# Fitting a nanobody to a bacterial transporter

A histidine sits among glutamates on a helix near one end of our target, a bacterial transporter sequence that may represent a single domain. Our binder, a nanobody, is modelled against this helix.

Target: MPGETNLTRLLSSMQPTLREGEYVFCTLPSLNGQDLDPLGFFREEEGMTLILPRHQAEAAGLPYSAVFAMITLSVHSSLEAVGFLAAIATRLASHGISVNPVSAFYHDHLFVPVAQAETAIALLHELVAENGTNGS

Starting binder: QVQLVESGGGLVQAGGSLRLSCAASGILSRFLYMAWYRQDPGKQRALVARILRDGSIHYDDSVKGRFTISRDNAKNTVHLQMNSLKPEDTAVYYCNALDSEDYNFYWGQGTQVTVSS

Every structure and every effect on binding here is computed, not measured. Numbering runs sequentially along each chain rather than following an antibody scheme. Mutated residues always belong to the binder, and the residues they touch belong to the target. Each variant is built from and compared with the working design, the best so far.

## 1. Arg53 and Tyr103

Problem: Arg53 in the CDR2 loop forms a salt bridge with the target's Glu118, while Tyr103 in CDR3 rests against Ile121 and His125. Is changing arginine 53 to lysine and tyrosine 103 to phenylalanine favourable for binding?

Solution: Strongly unfavourable, the prediction says. No reliable complex emerges. Lysine's shorter reach or the missing hydroxyl could be responsible.

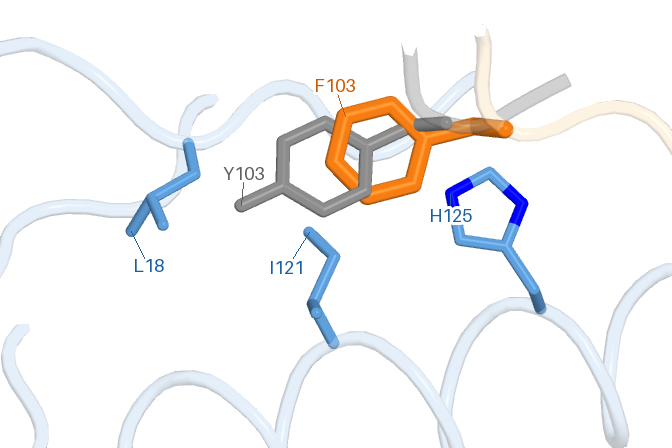
Tyrosine 103 to phenylalanine near Leu18, Ile121 and His125, with the old side chain gray, the new one orange and target residues blue. In every panel, a dashed line is a polar contact in that particular model; a bond that most other predictions lack is treated as absent in the text.

## 2. Arg30 and Glu101

Problem: Neither Arg30 (CDR1) nor Glu101 (CDR3) holds a lasting contact. With arginine 30 to lysine and glutamate 101 to arginine, does the binder become less sticky?

Solution: No, it is predicted to become stickier, and this becomes the working design. Lys30 forms a salt bridge with Glu118. Binder Tyr103 gains contact with Thr17 and a hydrogen bond to Leu18's backbone. Arg101 stays unengaged, though its positive charge may suit this acidic helix.

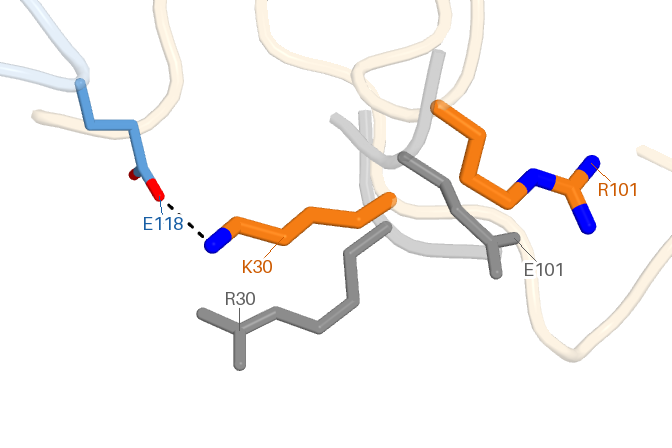
Arginine 30 to lysine and glutamate 101 to arginine, with the target's Glu118.

## 3. Tyr33 and Phe105

Problem: Tyr33 (CDR1) leans on Glu126, and Phe105 (CDR3) covers His125 and Ala129. Does the binder bind better with tyrosine 33 to aspartate and phenylalanine 105 to glutamate?

Solution: No, it is expected to bind far worse, with no convincing placement. Swapping rings for acids probably sacrifices packing and invites repulsion from the target's glutamates.

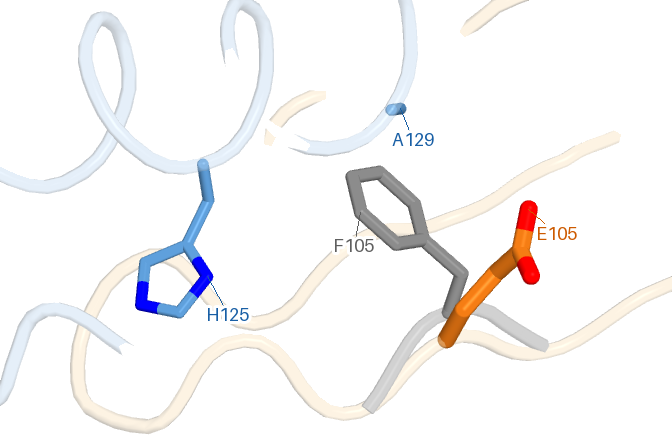
Phenylalanine 105 to glutamate, overlaid on the earlier pose beside His125 and Ala129.

## 4. His58 and Asp102

Problem: His58 (CDR2) and Asp102 (CDR3) have no regular partners. Are histidine 58 to tyrosine and aspartate 102 to threonine a help or a hindrance?

Solution: A predicted hindrance. Neither newcomer engages, yet the binder moves, gaining some contacts while losing others, including its Lys30 salt bridge. The contacts don't reveal why.

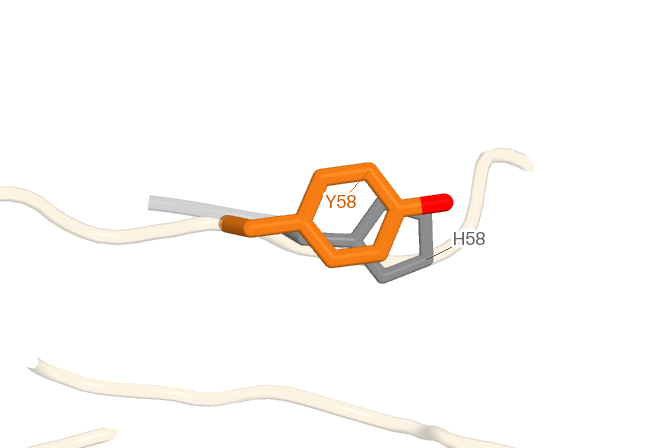
Histidine 58 to tyrosine, with no target residue close enough to show.

## 5. Leu32 and Arg50

Problem: Leu32 (CDR1) nestles against Glu118 and Ala122, and Arg50 (CDR2) forms a salt bridge with Glu126. Do leucine 32 to valine and arginine 50 to serine make a weaker or stronger partner?

Solution: Much weaker, by prediction, with no dependable binding arrangement. Serine cannot replace arginine's charge pairing, and valine may fall short of the helix.

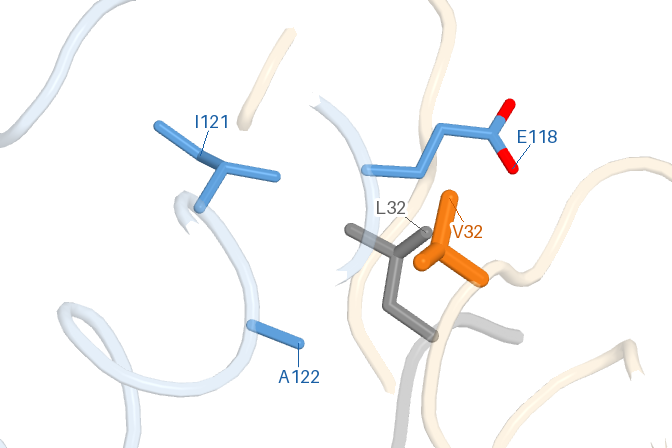
Leucine 32 to valine beside Glu118, Ile121 and Ala122.

## 6. Leu32 and Tyr103

Problem: Leu32 meets Glu118 and Ala122. Tyr103 spans Thr17, Ile121 and His125 and bonds to Leu18's backbone. Is changing leucine 32 to tyrosine and tyrosine 103 to valine favourable?

Solution: Unfavourable, as modelled. The binder repositions, with Tyr32 against Ile121 and Val103 reaching only Gln15 and Thr17. Valine seems too short to link the target's strand and helix.

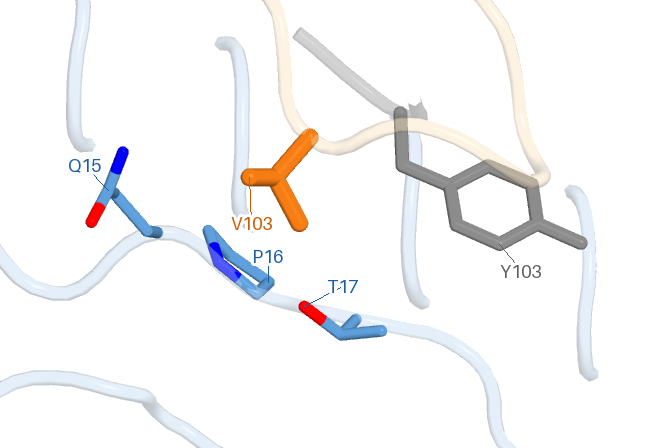
Tyrosine 103 to valine near Gln15, Pro16 and Thr17, with the old binder overlaid on the new pose.

## 7. Tyr33 and Tyr103

Problem: Tyr33 touches Glu126, while Tyr103 links strand and helix. With tyrosine 33 to glutamine and tyrosine 103 to glutamine, is the binder less sticky?

Solution: Yes, far less in the prediction, which finds no trustworthy complex. Glutamine can form hydrogen bonds but lacks the broad, flat surface these positions may need.

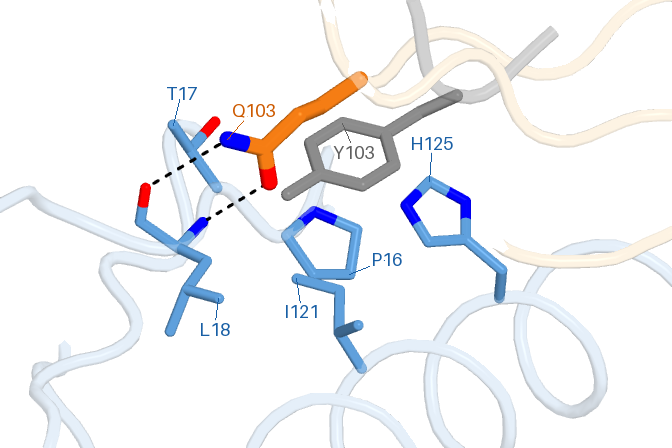
Tyrosine 103 to glutamine near Thr17, Leu18, Ile121 and His125.

## 8. Leu32 and Leu52

Problem: Leu32 sits against Glu118 and Ala122, and Leu52 (CDR2) against Leu123. Does binding improve with leucine 32 to asparagine and leucine 52 to phenylalanine?

Solution: No, predicted binding is worse. Asn32 bonds to Glu118's backbone, and Phe52 spreads across His95, Thr119, Ala122 and Leu123. But the binder's Lys30 bridge and Tyr103 strand contacts disappear, which may outweigh those gains.

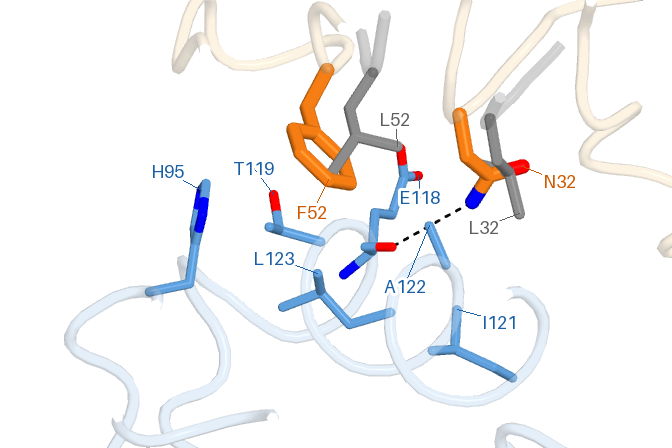
Leucine 52 to phenylalanine and leucine 32 to asparagine around His95, Glu118, Ala122 and Leu123.

## 9. Arg53 and Asp54

Problem: Arg53 pairs with Glu118, and Asp54 (CDR2) hydrogen-bonds to His95 and Thr119. What is the verdict on arginine 53 to tyrosine and aspartate 54 to phenylalanine?

Solution: A hindrance, computationally. Tyr53 finds no partner, and Phe54 only grazes Glu118 and Thr119. The rings apparently offer little in return for the lost polar bonds.

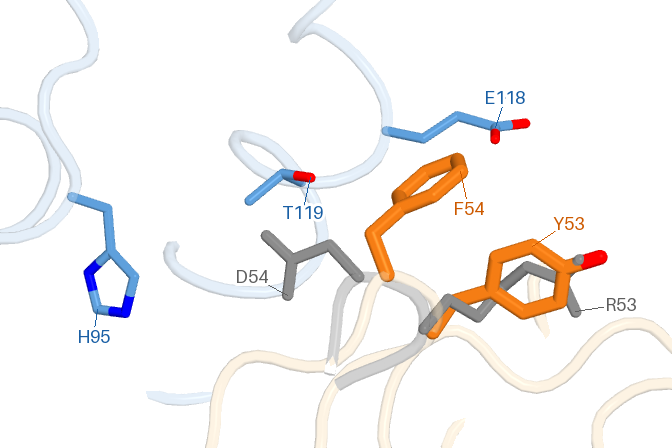
Aspartate 54 to phenylalanine and arginine 53 to tyrosine near His95, Glu118 and Thr119.

## 10. Arg53 and Tyr103

Problem: Arg53 holds Glu118, and Tyr103 joins strand to helix. Do arginine 53 to lysine and tyrosine 103 to asparagine weaken or strengthen the pairing?

Solution: The model expects them to weaken it. The binder settles differently, Lys53 misses the salt bridge, and Asn103 keeps only Thr17. Both may lack the necessary reach.

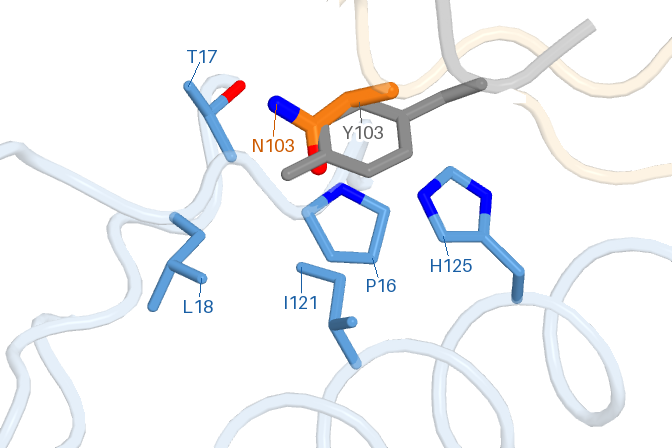
Tyrosine 103 to asparagine near Thr17, Leu18, Ile121 and His125.

## 11. Lys30 and Asp54

Problem: Lys30 pairs with Glu118, while Asp54 bonds to His95 and Thr119. Is changing lysine 30 to arginine and aspartate 54 to serine favourable?

Solution: Strongly unfavourable in the prediction. Arg30 drops the salt bridge, and Ser54 merely brushes Glu118 and Thr119. Losing both polar attachments together is the likely cost.

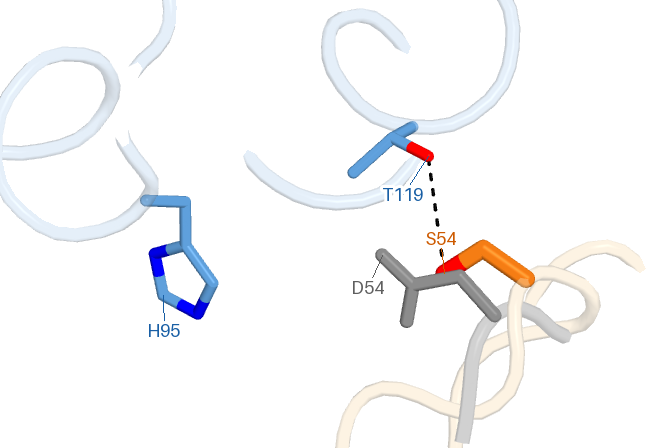
Aspartate 54 to serine beside His95 and Thr119.

## 12. Leu32 and Ser56

Problem: Leu32 contacts Glu118 and Ala122, and Ser56 (CDR2) hydrogen-bonds to His95. With leucine 32 to aspartate and serine 56 to threonine, does stickiness fall?

Solution: Yes, predicted stickiness falls sharply, and no credible complex remains. An acid beside Glu118 is the likelier culprit, although threonine may contribute.

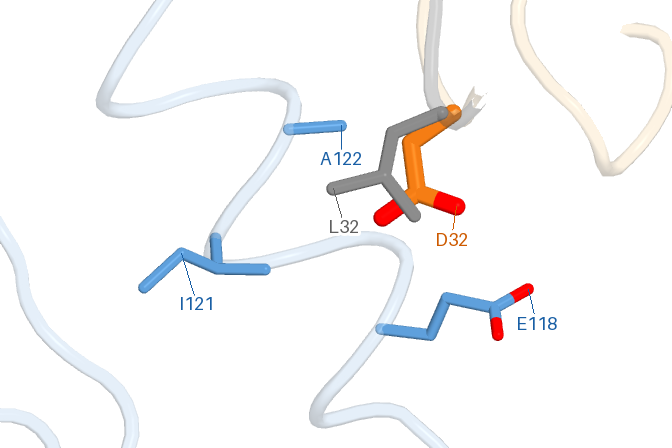
Leucine 32 to aspartate, overlaid on the earlier pose beside Glu118, Ile121 and Ala122.

## 13. Arg101 and Asn104

Problem: Neither Arg101 nor Asn104 (CDR3) consistently touches the target. Does the binder bind better with arginine 101 to glutamate and asparagine 104 to aspartate?

Solution: No, worse, as computed. Both acids stay unpaired, and the binder's Lys30 bridge is lost. Negative charge may hurt here even without direct contact.

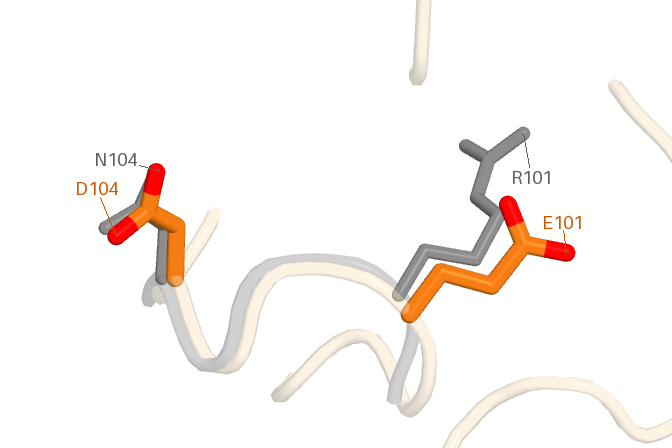
Arginine 101 to glutamate and asparagine 104 to aspartate, with no target residue close enough to show.

## 14. Asp54 and Ser56

Problem: Asp54 and Ser56 both bond to His95, and Asp54 also to Thr119. Do aspartate 54 to tyrosine and serine 56 to glycine help or hinder?

Solution: They are predicted to hinder. Tyr54 only skims Glu118 and Gly56 holds nothing, so unreplaced hydrogen bonds probably explain the decline.

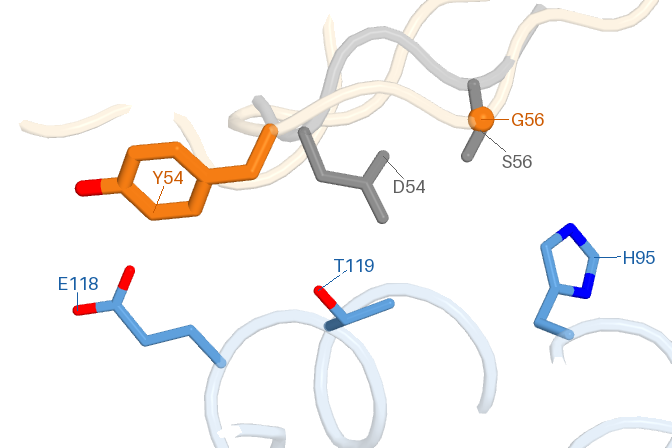
Aspartate 54 to tyrosine and serine 56 to glycine near His95, Glu118 and Thr119.

## 15. Asp54 and Phe105

Problem: Asp54 bonds to His95 and Thr119, and Phe105 covers His125 and Ala129. Do aspartate 54 to serine and phenylalanine 105 to histidine make a weaker or stronger partner?

Solution: Stronger, the model suggests, and this becomes the working design. In a new orientation, Ser54 bonds to Glu118 through both side chain and backbone. His105 lies against His125 and bonds to its side chain and backbone. The binder's Lys30 bridge goes, but its framework residues Tyr37 and Gln44 reach Ala129 and Glu130. Ser54 also appears in the much poorer variant 11, so its value probably depends on its companions.

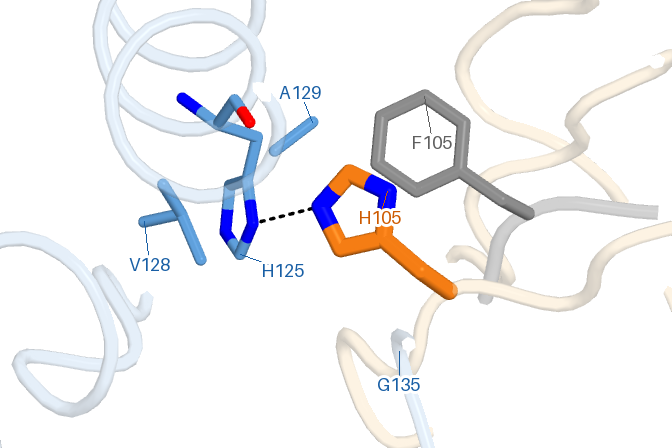
Phenylalanine 105 to histidine beside His125, Val128 and Ala129.

## 16. Tyr33 and Asn104

Problem: Tyr33 now rests on Ala122 and His125, and Asn104 bonds to Gln15. Is changing tyrosine 33 to aspartate and asparagine 104 to glutamate favourable?

Solution: The prediction is strongly unfavourable, with no secure placement. As in variant 3, lost ring packing and added acids plausibly combine.

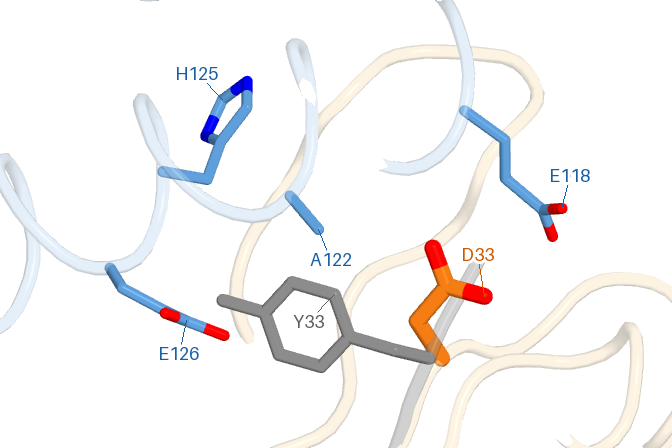
Tyrosine 33 to aspartate, overlaid on the earlier pose near Ala122, His125 and Glu126.

## 17. Arg53 and Tyr103

Problem: Arg53 now just grazes Glu118. Tyr103 lies against Thr17, Leu18, Ile121 and His125, retaining its bond to Leu18's backbone. With arginine 53 to tyrosine and tyrosine 103 to tryptophan, is the binder less sticky?

Solution: Yes, less sticky in the model. Tyr53 is similarly peripheral. Trp103 keeps the packing but loses the hydrogen bond, hinting that tyrosine's hydroxyl matters.

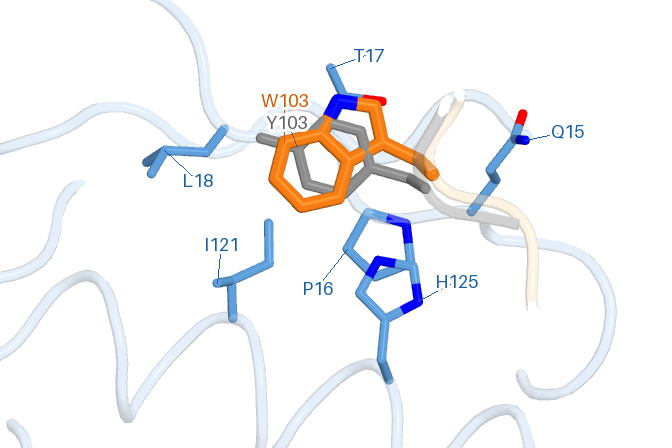
Tyrosine 103 to tryptophan among Thr17, Leu18, Ile121 and His125.

## 18. Ser54 and Tyr103

Problem: Ser54 bonds to Glu118, and Tyr103 spans strand and helix. Does binding improve with serine 54 to arginine and tyrosine 103 to isoleucine?

Solution: No, it is predicted to be far worse. Arg54 hardly meets Glu118 despite their opposite charges, and Ile103 reaches only Gln15 and Thr17. Arginine is probably too long here, and isoleucine too short.

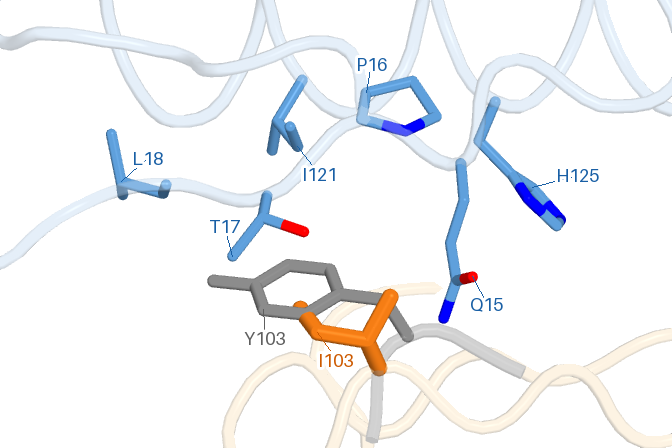
Tyrosine 103 to isoleucine near Gln15, Thr17, Ile121 and His125.

## What this target wants

The best design is variant 15, carrying Lys30, Ser54, Arg101 and His105. It is predicted to bind far better than the start, though confidence in its interface is only moderate.

Final binder: QVQLVESGGGLVQAGGSLRLSCAASGILSKFLYMAWYRQDPGKQRALVARILRSGSIHYDDSVKGRFTISRDNAKNTVHLQMNSLKPEDTAVYYCNALDSRDYNHYWGQGTQVTVSS

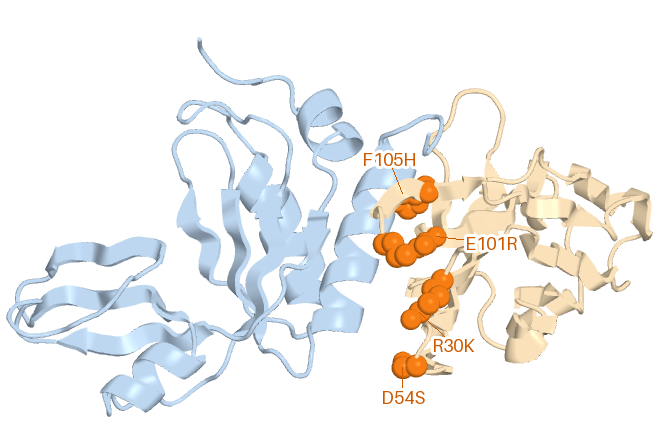
The final complex, with the target pale blue, the binder pale orange and side chains that differ from the start as orange spheres.

Mutations come in pairs, so individual roles remain inferences. The predictions favour rings around the target's His125: binder Tyr33, His105 with its hydrogen bonds, and Tyr103, which also reaches Leu18's backbone. They favour Arg50 opposite Glu126, leucines at binder positions 32 and 52 against the helix, and a small polar residue at 54, where serine meets Glu118 in the His105 design. Framework contacts around the target's Ala129 extend the interface.

Lys30 and Arg101 are favoured as a pair, perhaps for charge balance, though neither holds a final contact. The predictions argue against new acids in CDR1 or CDR3, bulky side chains at binder position 54, and replacing either Tyr33 or Tyr103.